Researcher: The target is a helix-turn-helix domain-containing protein from Streptomyces: MPQGDKRSRRPVGYVLEGTWPGAVLDDHHGARVAQEVAARLRKVVDANGWSMVEVARRTGIDRLTVTRVLAGEVWPDLLTIATLEKTLDVDLWPGREPGNPPR

The starting minibinder is: SKKLLLALEEFKDNLIKMLKISGFSKKETKIMEDILIGMVDIAKKDPKEAIKKGKEGYKKARPKLSKEAKETFDVYFDASLTEVKVVERKASQ

Structure prediction before any mutation:
């Protein structure tokens, strides 16, 4: 059974309309950053044709953690983001304004 | 509404893709797909019935899965339930 009360304020919990990660979110900067990280991670995984098993092998991050980041079921921490960026050679962190390049 | 149906269809397509690349056996993938996709399809007509049937199916199917598949199933079931609840809330307006 899902643990709904423990996850009521996860990134995906801010969806107002549409489908994570491309959804319209309630006004919450952290959730918008998490959304952008998930969207960019999804894009690089898709572009390379990787399964979640292959992502886990390449990054050293377990499959469940990667799945939760992609699904908006966890707030990705700094270590997770930094590790994914380094091992996958991509920028996932959007800076101060999600959807804009960092200054 | 038509926007709600499109959102469910987008969610379903994304779910199928994510399950396909999750790296579980064909048997475990089908067990999860039958429940999750079934719930989303019911939600197109009756979100409240989708929630009810989805929870029943989830409870029944979960013991058939390996530990790692259970954990992934839980993530996607919660995501699917969240999506259906958003649709149910908007359909009530």

Modeller: Nothing here is measured; all structures and effects on binding are computed predictions.

Researcher: Does Leu81→Phe in the binder reduce binding to the target?

Modeller: Yes, it reduces predicted binding. Leu81, in helix 4, has no steady contact with the target, yet with phenylalanine the complex cannot be modelled reliably. The contacts don't explain the loss. Leucine stays.

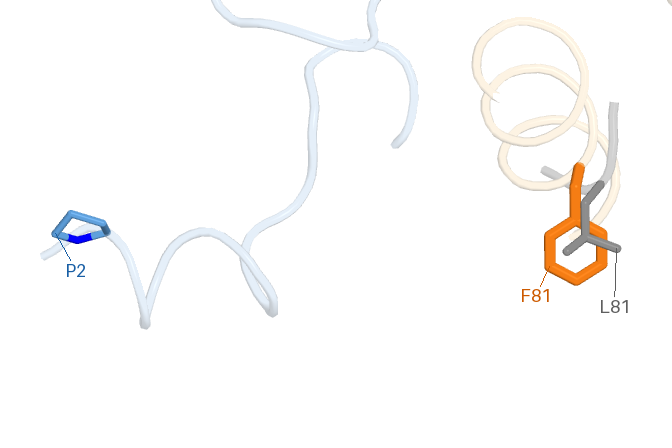
Leu81→Phe beside target Pro2, with the old side chain in gray, the new one in orange and the target in blue. These views use one predicted model apiece and draw its polar contacts as dashes; the description keeps to bonds found in a majority of the models.

Researcher: What's the effect of Asn14→Ser on binding?

Modeller: Negative, and strongly so in the prediction. Asn14, in binder helix 1, hydrogen-bonds to target Arg42, and the serine design finds no dependable binding position. Serine is also polar, but may be too short to reach.

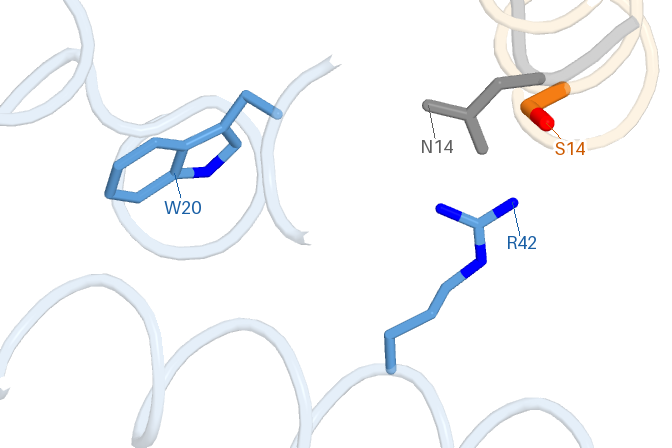
Asn14→Ser, overlaid on the parent's pose, with target Trp20 and Arg42.

Researcher: Does Asn14→Thr compromise binding relative to the parent sequence?

Modeller: Yes, it is predicted to compromise it badly, again leaving the binder's placement uncertain. Threonine's hydroxyl extends no farther than serine's, so it probably cannot replace the amide at target Arg42. Asn14 stays.

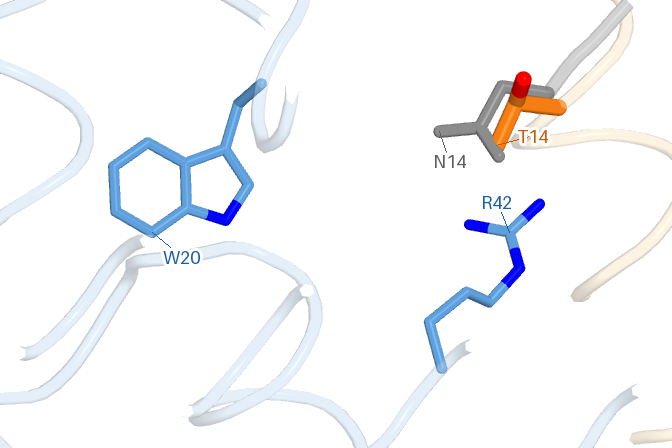
Asn14→Thr, overlaid on the parent's pose, near target Trp20 and Arg42.

Researcher: Would Asp78→Val tighten or loosen the grip on the target?

Modeller: Tighten it, by the prediction. Asp78, in binder helix 4, forms a salt bridge with target Arg10 but sits close to the like charge of target Glu73. Uncharged valine gives up the bridge and just grazes Glu73. Relief from repulsion seems to outweigh the lost attraction. Val78 joins the parent sequence.

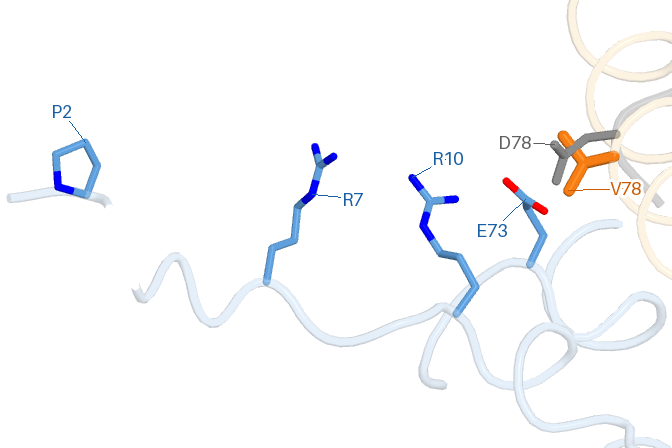
Asp78→Val with target Pro2, Arg7, Arg10 and Glu73.

Researcher: Do Ile21→Thr and Glu71→Gln together reduce binding?

Modeller: Yes, predicted binding falls sharply. In the parent, Ile21 of helix 1 rests against target Ser51 and shares a backbone hydrogen bond with target Met52, while Glu71 of helix 4 lies against target Leu64. No convincing complex emerges with both changed, and the blame cannot be divided between them. Neither is kept.

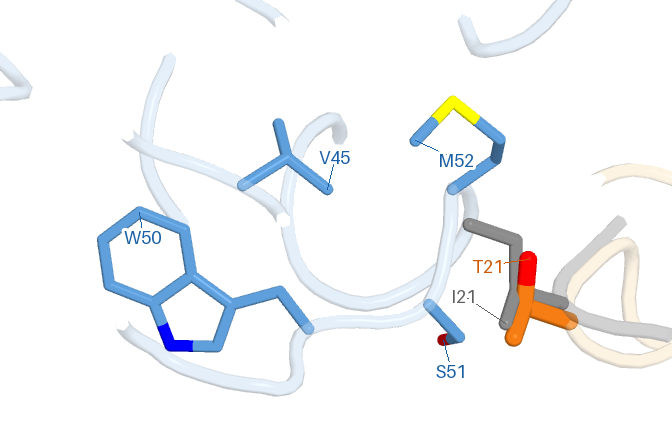
Ile21→Thr, overlaid on the parent's pose, with target Val45, Trp50, Ser51 and Met52.

Researcher: What does Ser22→Asp do to binding?

Modeller: Harm, with a large predicted loss. Ser22, in binder helix 1, hydrogen-bonds through its backbone to target Arg63. The aspartate design has no well-defined bound position, so the cause is unclear, though a charge held so near the backbone may fit poorly. The parent is unchanged.

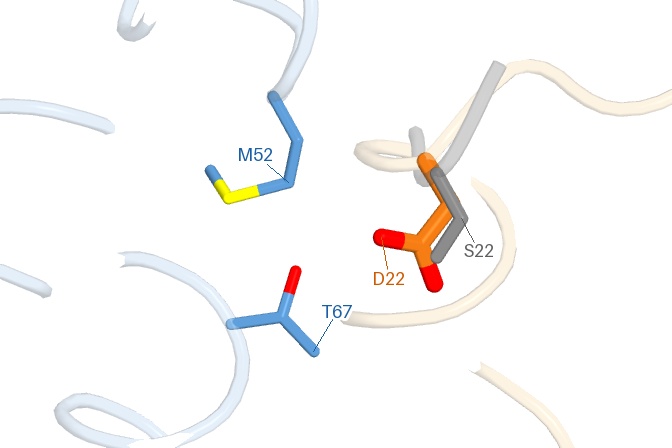
Ser22→Asp with target Met52 and Thr67.

Researcher: Does Glu71→Lys compromise binding relative to the parent sequence?

Modeller: Yes, severely, as modelled. The parent's Glu71 leans on target Leu64, whereas the lysine design cannot be placed with confidence. The target helix there carries Arg63 and Arg68, so it may repel an added positive charge. Glutamate stays.

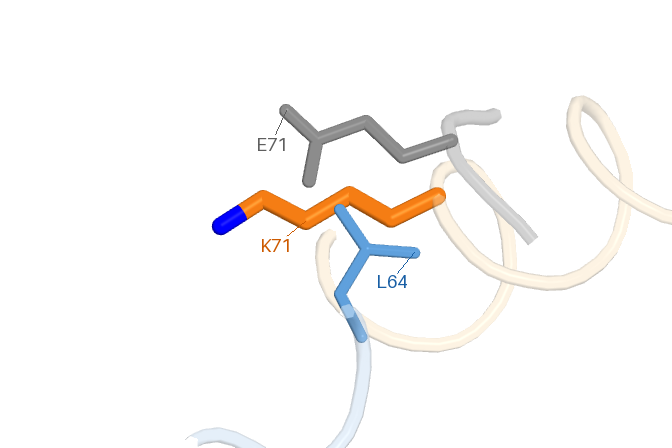
Glu71→Lys beside target Leu64.

Researcher: Would Ser22→Glu with Glu83→Gln tighten or loosen the grip?

Modeller: Tighten it greatly, the prediction says. Binder Glu22 keeps the backbone bond to target Arg63, adds a salt bridge to it, lies against target Met52 and Thr67, and hydrogen-bonds to that threonine. In binder helix 4, Glu83 only skims target Gly18 and Thr19, while Gln83 hydrogen-bonds to the Gly18 backbone and to Thr19. An amide can donate hydrogen bonds where a carboxylate cannot.

Binder Ile21 also gains contact with target Val45 and Met52, while binder Gly23 loses its bond to target Arg63. This design alone cannot say which mutation matters. Both are carried forward.

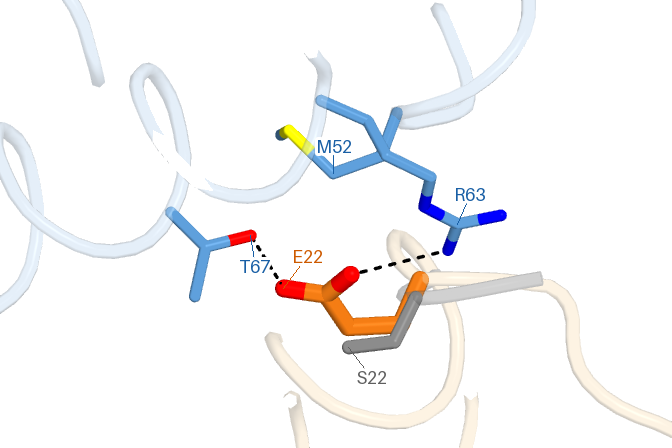
Ser22→Glu with target Met52, Arg63 and Thr67.

Researcher: Does Asn14→Tyr reduce binding?

Modeller: Yes, it is expected to. The hydrogen bond to target Arg42 gives way to glancing contacts with that arginine and target Leu70 and Ala71, and binder Gln83 loses its hold on target Thr19. Smaller and larger side chains both fare worse, suggesting that asparagine's length and amide suit this spot. It stays.

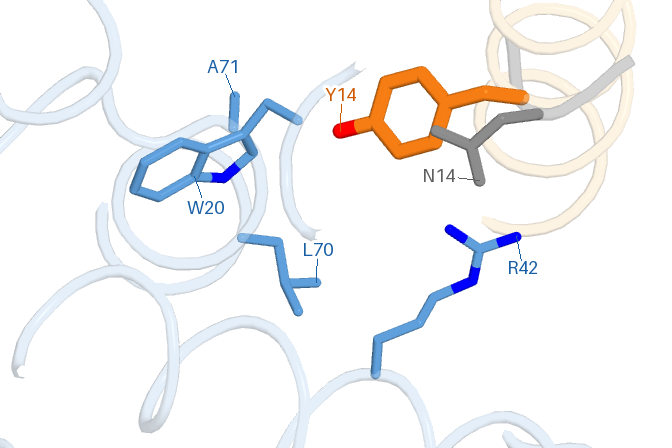
Asn14→Tyr among target Trp20, Arg42, Leu70 and Ala71.

Researcher: What's the effect of reverting Glu22→Ser?

Modeller: Neutral, as computed. Serine keeps the backbone bond to target Arg63 but loses the salt bridge and the contacts with target Met52 and Thr67. Binder Ile21 loses some packing too, though binder Met18 now meets target Met52 and binder Gly23 regains its bond. Since binding is predicted to hold without Glu22, Gln83 probably accounts for most of the earlier gain. The parent retains Glu22.

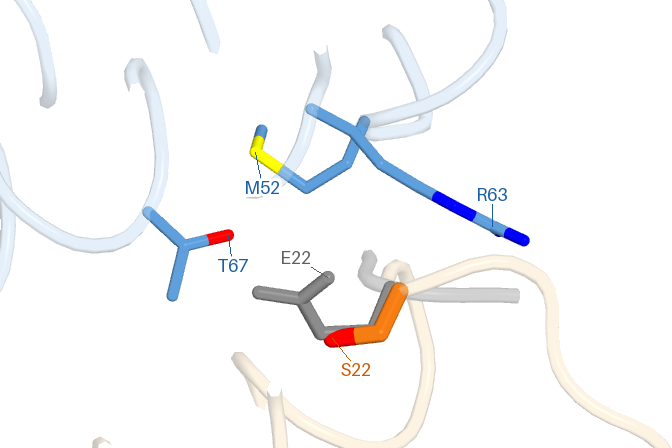
Glu22→Ser with target Met52, Arg63 and Thr67.

Researcher: Do Glu10→Tyr and Gln83→Ser compromise binding relative to the parent sequence?

Modeller: Yes, the predicted loss is large. Glu10, in binder helix 1, brushes target Thr19, and tyrosine only spreads that faint contact along the target from Thr19 to Gly22. Binder Ser83 loses glutamine's hydrogen bonds to target Gly18 and Thr19, and binder Glu68 loses its salt bridge with target Arg63. Shortening residue 83 is a plausible cause, but is not isolated here. Both mutations are dropped.

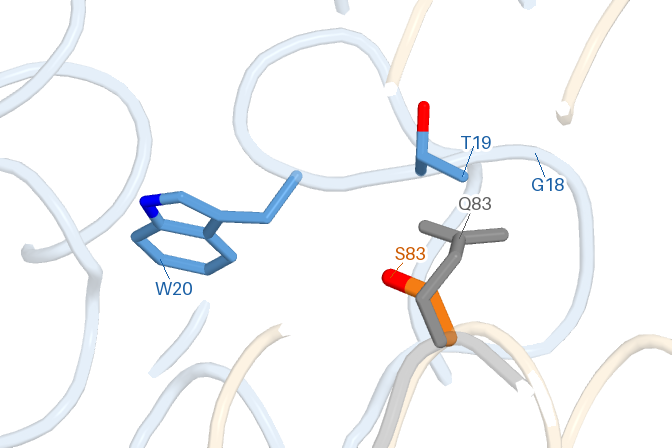
Gln83→Ser with target Gly18, Thr19 and Trp20.

Researcher: Would Glu22→Asp tighten or loosen the grip?

Modeller: Loosen it, in the prediction. Aspartate keeps the salt bridge with target Arg63 but loses the backbone bond to it, along with the contacts to target Met52 and Thr67. Serine and glutamate both make that backbone bond and fare alike, so backbone geometry may count for more than charge. Glu22 stays.

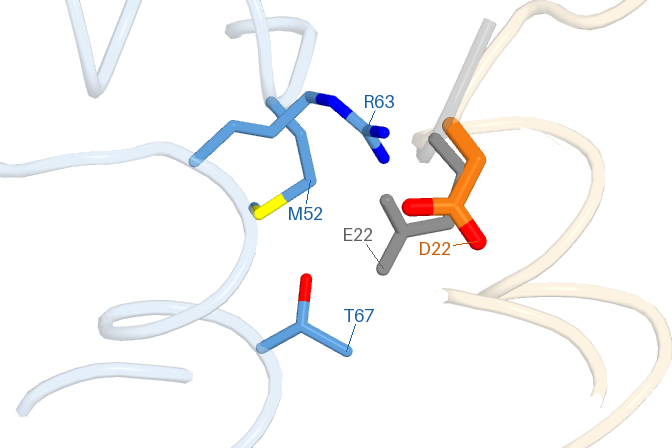
Glu22→Asp with target Met52, Arg63 and Thr67.

Researcher: Does Lys55→Trp with Tyr76→Asp reduce binding?

Modeller: Yes, modelled binding drops steeply, and no reliable complex is found. Lys55, in binder helix 3, has no lasting target contact, while Tyr76, in helix 4, sits against target Thr67. Trading that ring for a charge could spoil the packing, or tryptophan could disturb the binder's fold. The two cannot be told apart, and neither mutation is kept.

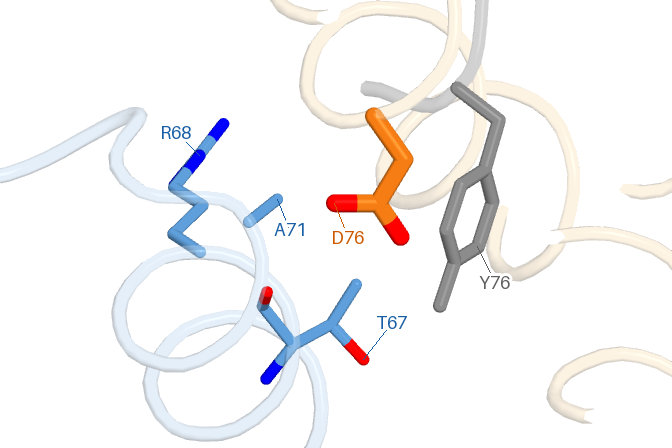
Tyr76→Asp, overlaid on the parent's pose, with target Thr67, Arg68 and Ala71.

Researcher: What's the effect of Phe11→Trp?

Modeller: Negative, by a wide predicted margin. Phe11, in binder helix 1, hardly reaches target Thr19, and tryptophan presses against it. Some packing is gained elsewhere, but binder Gln83, Val86 and Arg89 lose links to target Thr19, Val15 and Leu16, respectively. The larger ring may wedge that target loop away from binder helix 4. The parent is unchanged.

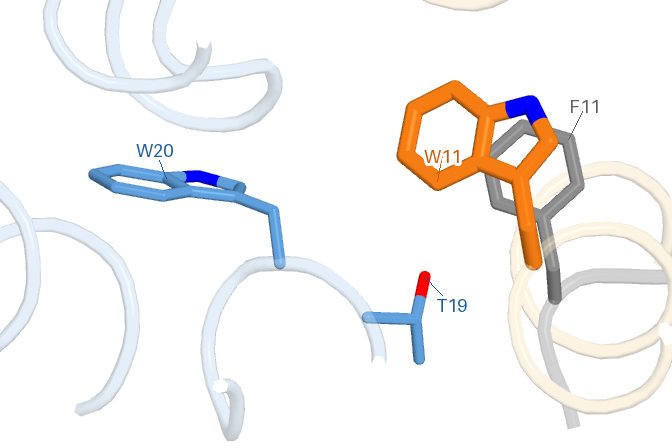
Phe11→Trp beside target Thr19 and Trp20.

Researcher: Does Val86→Arg compromise binding relative to the parent sequence?

Modeller: No, it is predicted to roughly match it. Val86, in binder helix 4, touches target Val15. Arginine keeps that contact and hydrogen-bonds to the backbones of target Val12 and Val15, but binder Val78, Thr82 and Gln83 lose packing against the target. Gains and losses appear to cancel, and valine stays.

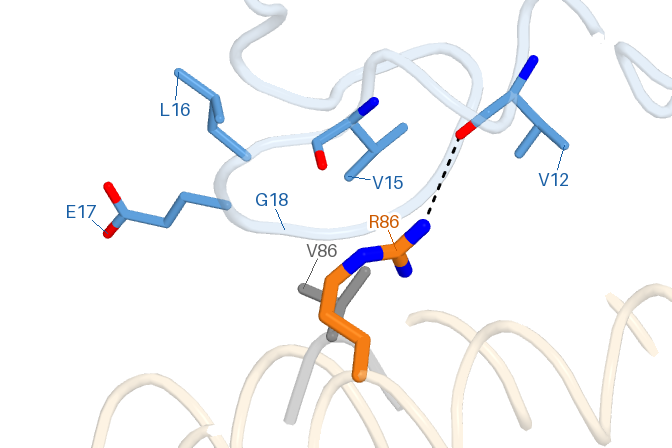
Val86→Arg with target Val12, Val15, Leu16, Glu17 and Gly18.

Researcher: Would Phe11→Leu tighten or loosen the grip?

Modeller: Tighten it, as modelled. Leucine settles against target Thr19, which phenylalanine only brushes, and binder Val75, Ala79 and Gln83 gain packing with target Arg68, Glu73 and Val12, respectively. A smaller hydrophobic side chain may let the helices seat better. Gln83 loses its bonds to target Gly18 and Thr19, so those particular bonds seem dispensable. Leu11 enters the parent sequence.

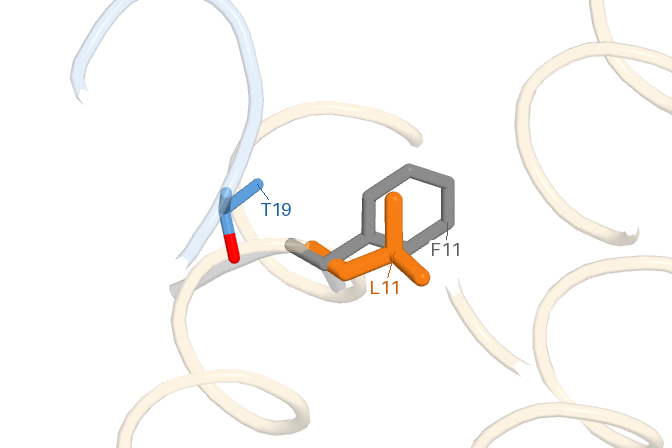
Phe11→Leu beside target Thr19.

Researcher: Do Ala7→Tyr and Met18→Trp reduce binding?

Modeller: Yes, they reduce predicted binding. Both lie in binder helix 1. Tyr7 keeps alanine's contacts with target Gly18 and Thr19 and adds a hydrogen bond to target Glu17. Trp18 lies against target Arg42 as methionine does, and also reaches target Val45, Met52 and Leu70. Meanwhile binder Ile21 loses touch with Val45, and binder Lys17 pairs with target Asp46 but nears the like charge of Arg42. Crowding is possible, though the contacts give no clear explanation. Neither is kept.

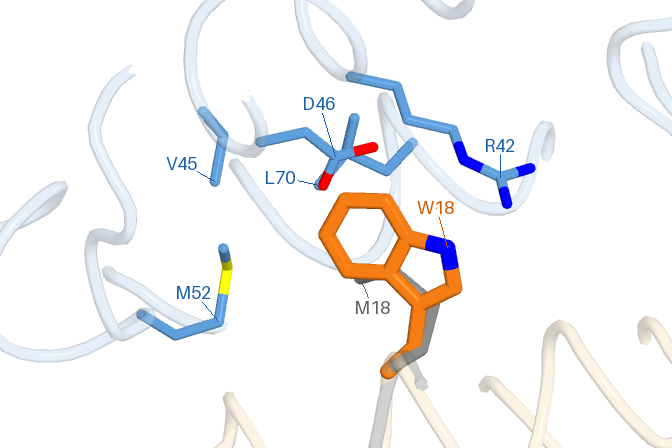
Met18→Trp among target Arg42, Val45, Asp46, Met52 and Leu70.

Researcher: Which design is best overall?

Modeller: The one carrying Phe11→Leu, Ser22→Glu, Asp78→Val and Glu83→Gln. It is predicted to bind far better than the start, with a confidently modelled interface. Its sequence is: SKKLLLALEELKDNLIKMLKIEGFSKKETKIMEDILIGMVDIAKKDPKEAIKKGKEGYKKARPKLSKEAKETFDVYFVASLTQVKVVERKASQ

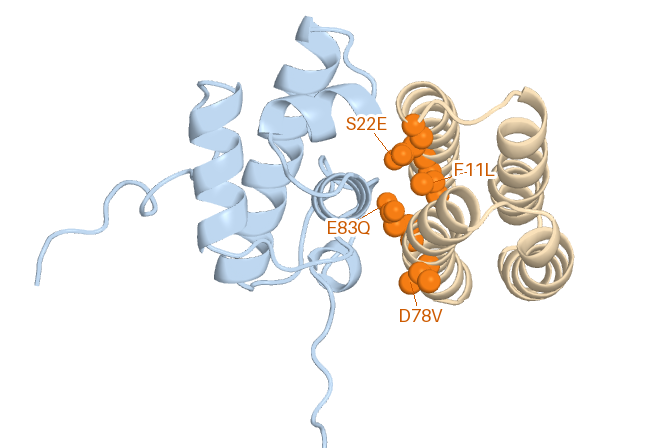
The final complex, with the target in pale blue, the binder in pale orange and the side chains that differ from the start as orange spheres.

Researcher: What does this target want from a binder?

Modeller: The predictions favor an interface built on binder helices 1 and 4. In helix 1, they favor a medium-sized hydrophobic residue at 11 against target Thr19, asparagine at 14 for target Arg42, and backbone hydrogen bonds from 21 and 22 to target Met52 and Arg63. Glutamate or serine serves at 22.

In helix 4, they favor uncharged valine at 78 beside target Glu73 and, by inference, glutamine at 83, which ends up against target Val12 and bonded to the backbone of target Trp20. The best design also keeps Glu68 paired with target Arg63, Glu71 against target Leu64, and Val75 and Tyr76 on target Thr67.

In the binder, the predictions disfavor tryptophan at 11, serine, threonine or tyrosine at 14, aspartate at 22, lysine at 71 and phenylalanine at 81. They favor side chains whose size and charge fit their surroundings over those that merely add contacts.